# Designing an antibody against a helix-turn-helix protein

The site on this helix-turn-helix domain-containing protein posed a mixed chemical problem. Nonpolar helical side chains lay near charged groups and polar loops, so a binder had to cover greasy surface while compensating any polar atoms it shielded from water. All structures and effects on binding described here were computed, and none was tested experimentally.

Target sequence: MTLKEFIKSLKTGEAKKFAANLGVSPSFLSQMASGSSPVSPVRALMIEAETAGHVTRRELRPNDWDLIWPEYTGITPPSSHKYELNTKKVDGVDS

Starting antibody Fv: VH: QVQLVQSGAEVKKPGASVKVSCKASGYTSNASISNWVRQAPGQGLEWMGEILLGRGFAYYDEKFQGRVTMTRDTSISTAYMELSRLRSDDTAVYYCARDDGDDEPELEYWGQGTTVTVSS VL: DIQMTQSPSFLSASVGDRVTITCRASQSIKNIEAWYQQKPEKAPKRLIYKGSELDSGVPSRFSGSGSGTEFTLTISSLQPEDFATYYCQQTSSVRPTFGQGTKLEIK

The predicted pose of the binder on its target:
Amino acid sequence: MTLKEFIKSLKTGEAKKFAANLGVSPSFLSQMASGSSPVSPVRALMIEAETAGHVTRRELRPNDWDLIWPEYTGITPPSSHKYELNTKKVDGVDS
Amino acid sequence: QVQLVQSGAEVKKPGASVKVSCKASGYTSNASISNWVRQAPGQGLEWMGEILLGRGFAYYDEKFQGRVTMTRDTSISTAYMELSRLRSDDTAVYYCARDDGDDEPELEYWGQGTTVTVSS
Amino acid sequence: DIQMTQSPSFLSASVGDRVTITCRASQSIKNIEAWYQQKPEKAPKRLIYKGSELDSGVPSRFSGSGSGTEFTLTISSLQPEDFATYYCQQTSSVRPTFGQGTKLEIK
């Protein structure tokens, strides 16, 4: 999923927690999610890790992920992350 | 106010390795990215790679892939760059530079530089 | 990768002159360009970030502007301490790249 979609799926207050765990301001997180600010390769890896694979380095670097990480398959299987989701998004996840 | 202090000048023989340290005083952040940039005598600035200080994720320029290793020790606020299999064209001043973790990856703070001389 | 080409490579000017250094990107980039000043045997010092924002303590005679593929650093009234080499940098590609530098000499 995109970084913007991930943030939008979070319960109220969780986006601020997510920004704090990344060590970035909420403004900088919003700029990365909107595409106003680029996401560096090492920050893409951090976001992928913090979202437990729900937002991948491929999603964060769609135009050059395969040049940056030539051994990466383009797929990171998602696992449970520590952020609370809004209830509508959780109910809609069947695949 | 962040200050970056690098280790002292080094003289090495071809085939050796060098490890340069960069200690930060003041603010540090898990989102801060330490960059390494070198400058050969009379030449421009050459980016070598970056390391995310909180998680230790690193990304190297293709030119240095396989010879460079970037690490950090967060307990002493220090980043490291090690360059192996040195050759004479690795003679340069090596800089650490970093952002404060809150802004774009633009190099706000610079160390004083470490001169590495590779000669037989 | 995005190449940054600076012009001119060398500039000679008098104290009080207005000088402009241009940096061209090989592709359109967002407002993520920085300008650095480097004096002999010193580390680079950031002057401008995000294309136009002055760093703390940088004199107001320095300004940055531009968008897309063309960016400029302007010194509105050149001072003797402005003798240095100037570099542009972009960070929107996989590999941050610097322009080749502009050496500014004061006559």

Residues were numbered sequentially along each chain. At the start, heavy-chain Ile33, Glu50, Leu52, Arg55 and Phe57 together covered target Val42, Leu45 and Met46. Heavy-chain Tyr59 and light-chain Val94 met target Ile68, while heavy-chain Asp102 and light-chain Lys30 hydrogen-bonded to the backbone of target loops. Each round began from the best design so far and was compared with it.

1. Heavy-chain S29L + A31F + light-chain I32M left the ranking about the same. Heavy-chain Phe31 gave up alanine's backbone hydrogen bond to target Arg43 but spread from Gly23 onto Asn21, Leu22 and Met46. Light-chain Met32 reached target Ser37 and Pro38, while heavy-chain Leu29 found no lasting partner. The added packing may only have offset the lost bond, and the mutations were dropped.

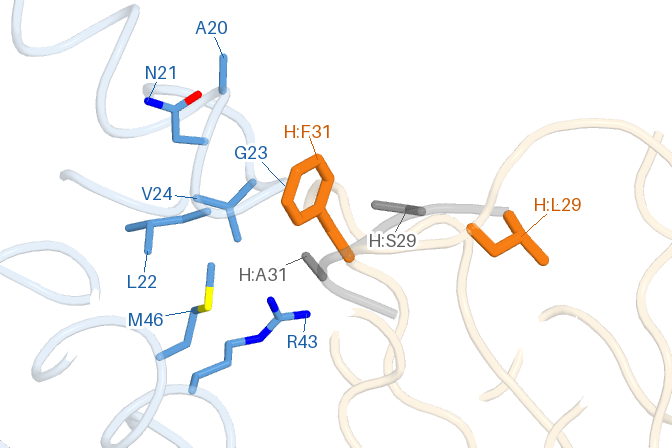
Heavy-chain A31F and S29L are shown with target Asn21, Gly23, Arg43 and Met46, with old side chains gray, new ones orange and target residues blue. Here and below, any dashes link polar atoms that lie close in one sampled model; only those that persist from model to model count as bonds in the text.

2. Heavy-chain F57D + D102S + light-chain K30R produced a large predicted loss and was discarded. Heavy-chain Phe57 had covered target Val42, Leu45 and Met46, and the other two residues had bonded to the backbone of target Ser25 and Gly35. The variant could not be placed reliably, so its contacts were unknown. Burying a carboxylate against nonpolar surface was a plausible cause, although no mutation was isolated.

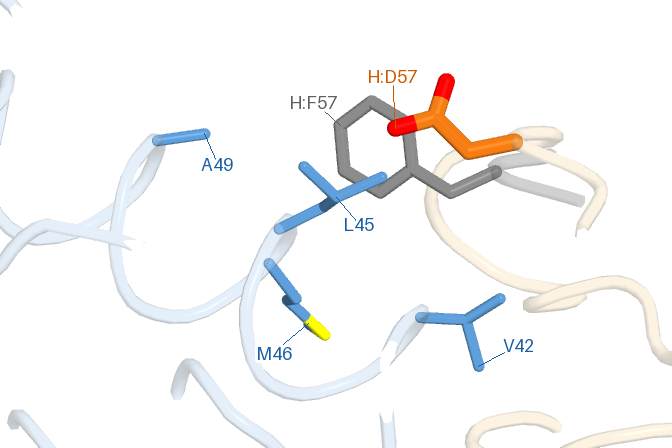
Heavy-chain F57D is superimposed on the earlier design's pose beside target Val42, Leu45, Met46 and Ala49.

3. Light-chain V94A produced a large predicted gain and was carried forward. Valine had rested against target Ile68, whereas alanine met both Ile68 and Pro41. Heavy-chain Ile33 also gained contact with target Arg43. The smaller side chain probably let the surfaces settle closer than branched valine had allowed.

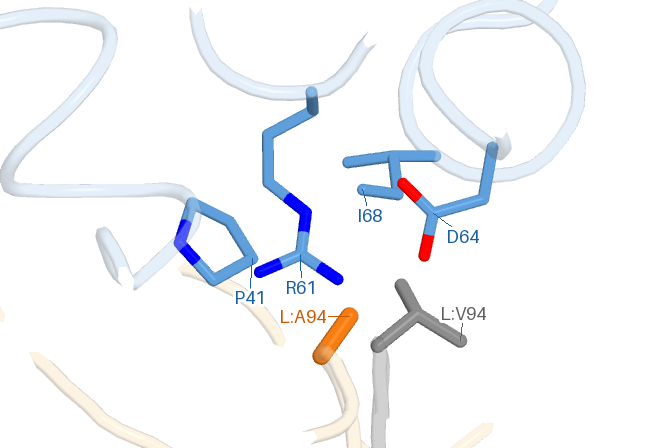
Light-chain V94A is shown among target Pro41, Arg61, Asp64 and Ile68.

4. With heavy-chain R55Y + G101S + light-chain T91S, the modelled interaction was essentially unchanged. Heavy-chain Tyr55 replaced arginine's salt bridge to target Glu50 with a hydrogen bond and lay against Met46 and Ala49. Heavy-chain Ser101 lost glycine's faint contacts, and light-chain Ser91 still grazed target Pro38. Contacts elsewhere were both gained and lost, suggesting an even trade, and the set was not kept.

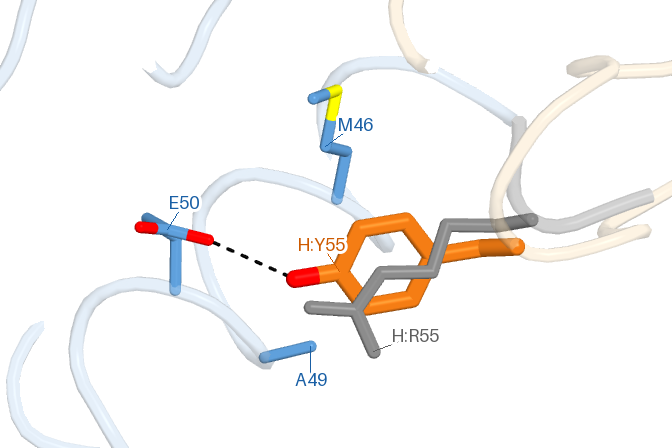
Heavy-chain R55Y appears with target Met46, Ala49 and Glu50.

5. Heavy-chain S32F ranked level with the best design so far and was set aside. Neither serine nor phenylalanine held a steady contact with the target, so the ring apparently had nothing to cover. A salt bridge between heavy-chain Asp99 and target Arg43 disappeared without evident cost.

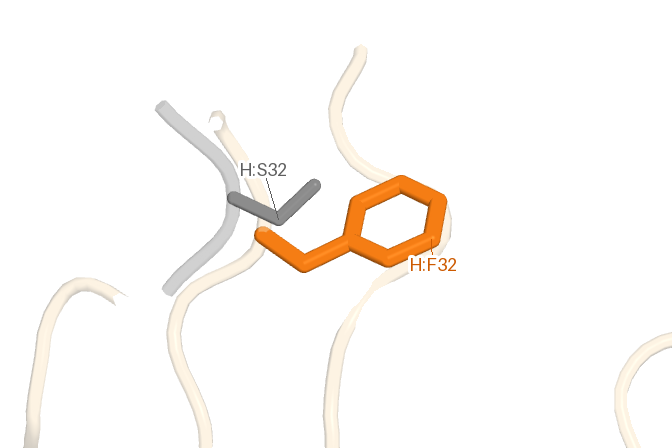
Heavy-chain S32F is shown with no target residue near enough to draw.

6. Heavy-chain A31I + G54K + light-chain S92Y was predicted to stabilize the complex, and all three mutations were retained. Where glycine had made no steady contact, heavy-chain Lys54 hydrogen-bonded to the backbone of target Asn21 and lay against Met46. Lysine suits such a boundary because it carries a donor on a long nonpolar stem. Heavy-chain Ile31 lost alanine's contact with target Gly23, and light-chain Tyr92 only brushed target Pro38. Lys54 thus offered the likeliest explanation, but the gain could be assigned only to the set.

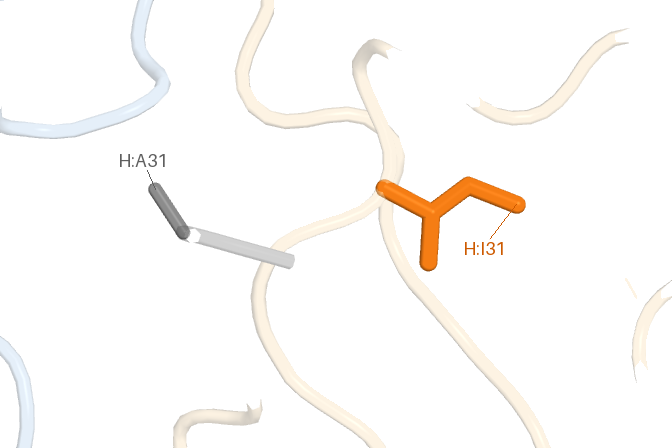
Heavy-chain A31I is shown with the old binder laid onto the new pose and no target residue within drawing range.

7. The modelled interaction became weaker with heavy-chain I33V + F57I + D102I, which was rejected. Val33 preserved the contacts with target Val42 and Arg43, and Ile102 remained as peripheral as aspartate. Ile57 still met target Val42 and Leu45 but missed Met46. A branched side chain may have fitted this patch less well than a flat ring, though the other mutations could have contributed.

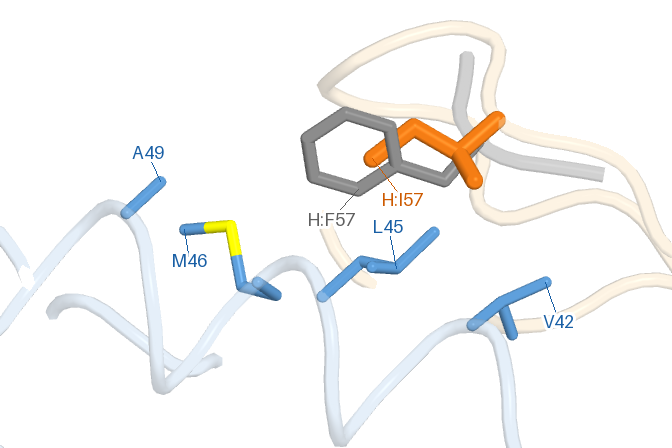
Heavy-chain F57I faces target Val42, Leu45, Met46 and Ala49.

8. Heavy-chain S32Y brought neither a predicted gain nor a loss and was not adopted. Tyrosine, like serine, formed no persistent contact with the target. Neighbouring heavy-chain Ile31 came to rest on target Asn21, with no apparent benefit.

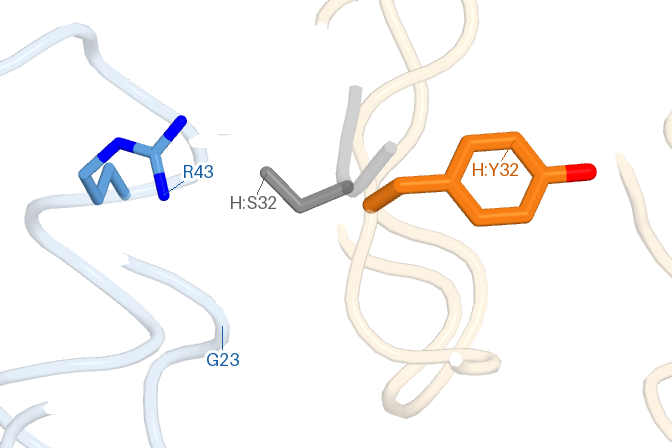
Heavy-chain S32Y is drawn with target Gly23 and Arg43.

9. Heavy-chain F57L ranked lower, so phenylalanine stayed. Leucine kept the contacts with target Val42 and Leu45 but lost Met46. Because this mutation stood alone, it tied the loss to position 57, where the ring's broad shape seemed to matter beyond its hydrophobicity.

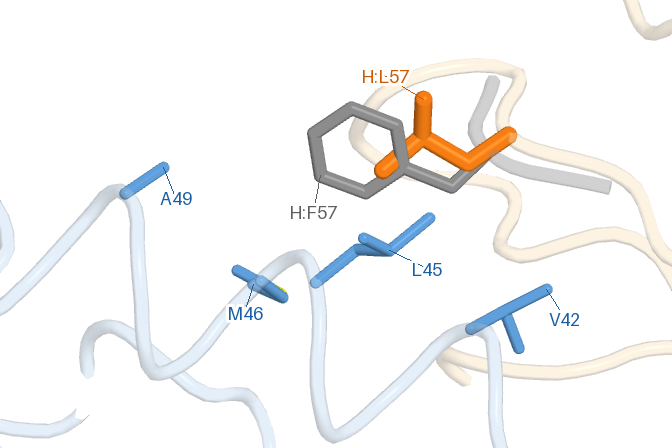
Heavy-chain F57L lies opposite target Val42, Leu45, Met46 and Ala49.

10. After heavy-chain R55L + D102S + light-chain S93A, the ranking held steady and the best design so far stood. Heavy-chain Leu55 leaned on target Met46 as arginine had in this background, suggesting that the charge was dispensable. Heavy-chain Ser102 and light-chain Ala93 only skimmed target Ser25 and Arg61, respectively, much like their predecessors.

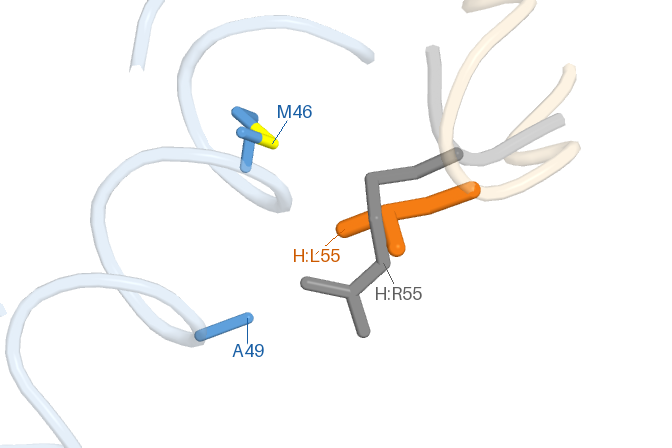
Heavy-chain R55L is shown beside target Met46 and Ala49.

11. Light-chain I32S made no appreciable difference to the modelled interaction and was left out. Isoleucine had sat against target Pro38, which serine scarcely reached. That nonpolar contact therefore appeared to contribute little.

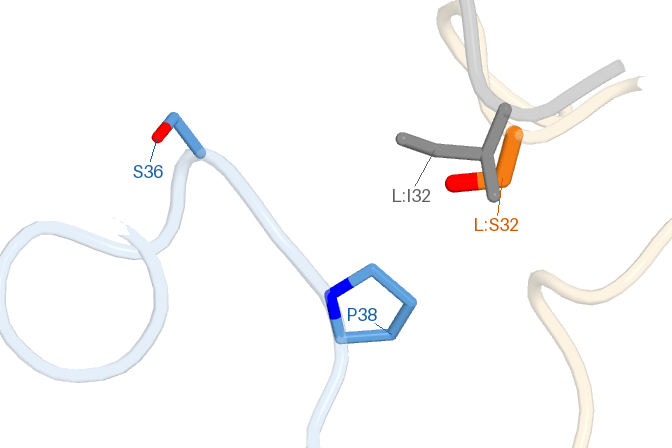
Light-chain I32S appears with target Ser36 and Pro38.

12. Heavy-chain S32F, now tried alongside the mutations from round 6, again ranked about the same and was not retained. Neither side chain engaged the target steadily, so the altered surroundings had apparently created no use for a ring.

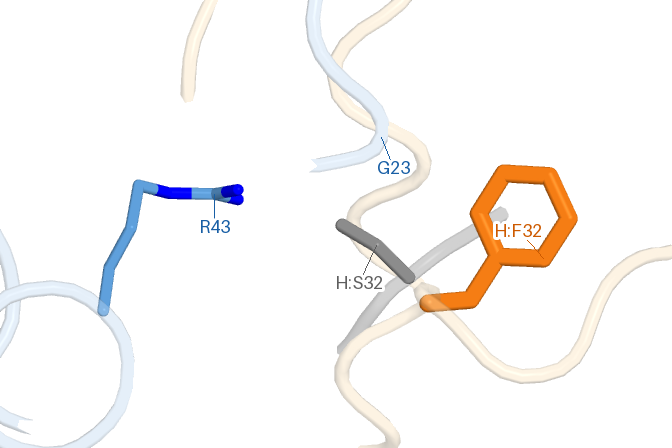
Heavy-chain S32F is drawn with target Gly23 and Arg43.

13. Heavy-chain F57M was predicted to destabilize the complex and was rejected. Methionine touched target Val42, Leu45 and Met46 just as phenylalanine had, so the contacts alone did not explain the result. Taken with isoleucine and leucine, it suggested that a rigid aromatic face covered this helix better than a branched or flexible chain.

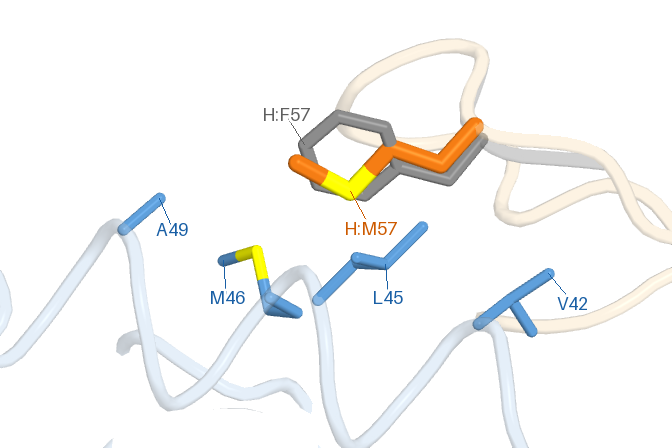
Heavy-chain F57M faces target Val42, Leu45, Met46 and Ala49.

14. Heavy-chain R55Q + Y59R + light-chain Y92Q ranked far lower and was discarded. Heavy-chain Tyr59 had covered target Pro41 and Ile68, heavy-chain Arg55 had met target Met46, and light-chain Tyr92 had grazed target Pro38. No dependable model of the new complex emerged. Since position 55 had tolerated other residues and position 92 was peripheral, the charge introduced at 59 was the leading suspect, though an unproven one.

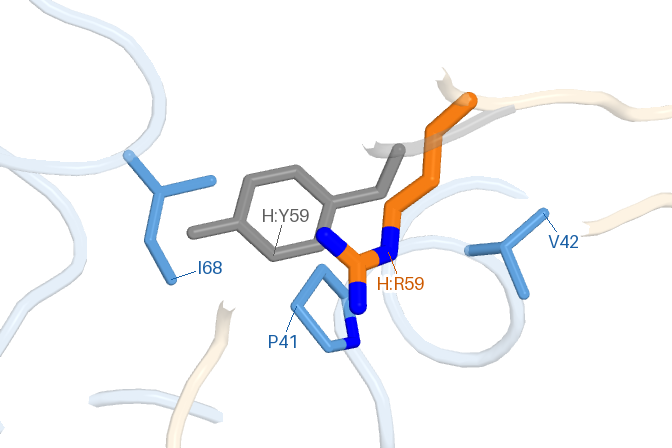
Heavy-chain Y59R is shown with target Pro41, Val42 and Ile68.

15. Heavy-chain S32F + R55Y + G101S left predicted stability much as it was and was not carried forward. Tyr55 kept the contact with target Met46, added Ala49 and hydrogen-bonded to target Glu50, which also formed a salt bridge with heavy-chain Lys54. Heavy-chain Ser101 exchanged glycine's backbone bond with target Ser25 for a bond to the Gly23 backbone, while heavy-chain Phe32 stayed unengaged. The new polar contacts may have merely repaid the cost of displacing water.

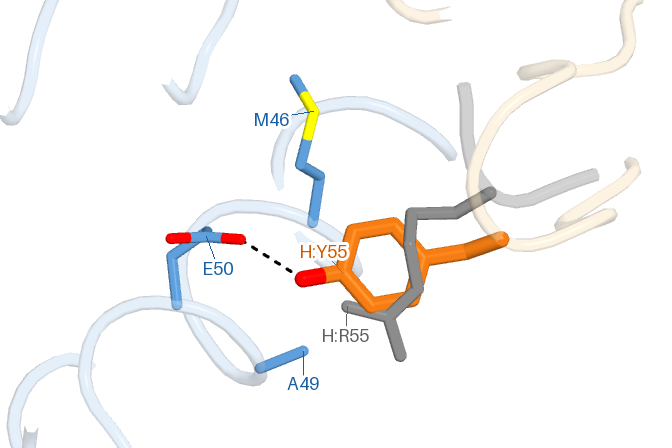
Heavy-chain R55Y lies beside target Met46, Ala49 and Glu50.

16. Heavy-chain R55Y + G101S + light-chain I32H ranked alongside the best design so far and did not replace it. Heavy-chain Tyr55 and Lys54 again engaged target Glu50, and the backbone bond to target Ser25 passed from heavy-chain position 101 to Asp102. Light-chain His32 kept the contact with target Pro38, added Ser37 and bonded to the Ser36 backbone. Why this richer network brought no predicted gain was not evident from the contacts.

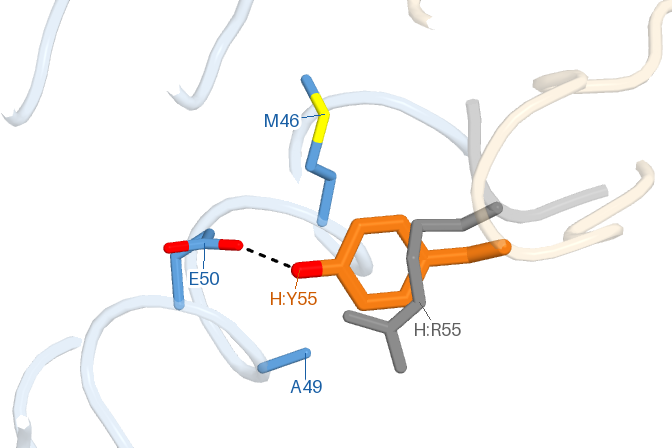
Heavy-chain R55Y is viewed with target Met46, Ala49 and Glu50.

The best design overall came from round 6 and ranked far higher than the start. It carried heavy-chain A31I + G54K and light-chain S92Y + V94A, and its interface was predicted with confidence.

Final sequence: VH: QVQLVQSGAEVKKPGASVKVSCKASGYTSNISISNWVRQAPGQGLEWMGEILLKRGFAYYDEKFQGRVTMTRDTSISTAYMELSRLRSDDTAVYYCARDDGDDEPELEYWGQGTTVTVSS VL: DIQMTQSPSFLSASVGDRVTITCRASQSIKNIEAWYQQKPEKAPKRLIYKGSELDSGVPSRFSGSGSGTEFTLTISSLQPEDFATYYCQQTYSARPTFGQGTKLEIK

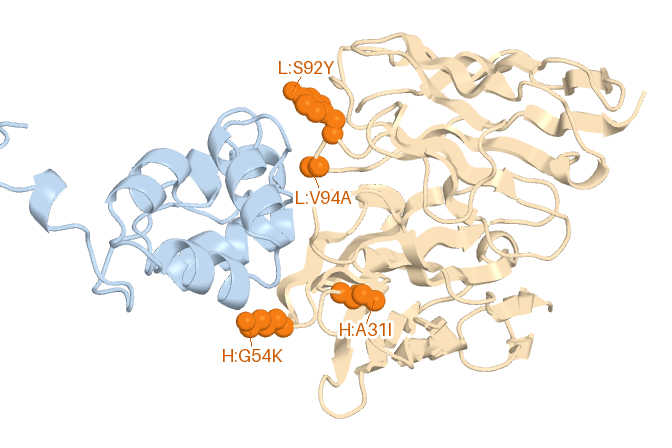
The whole final complex shows the target in pale blue and the binder in pale orange, with side chains that differ from the start as orange spheres.

The predictions favored a binder that closely covered the target's nonpolar helical surface. Heavy-chain Phe57 lay over target Val42, Leu45 and Met46, supported by heavy-chain Ile33 and Leu52, and its aromatic ring outranked every replacement tried. Target Pro41 and Ile68 were best served by a small residue at light-chain 94, with tyrosine retained at heavy-chain 59. Heavy-chain Lys54, spanning target Met46 and the Asn21 backbone, belonged to a favored combination.

Polar contacts surrounded this core, although their individual worth was not established. Heavy-chain Asp99 paired with target Arg43, heavy-chain Gly101 and Asp103 bonded to the target segment from Ser25 to Gln31, and light-chain Lys30 reached the backbone of target Gly35. The changes tried at heavy-chain 32 and 55 and light-chain 32 offered no predicted advantage, even when they added contacts. The models argued against aliphatic substitutes at heavy-chain 57, against valine's bulk at light-chain 94 and, more tentatively, against charged side chains at heavy-chain 57 or 59.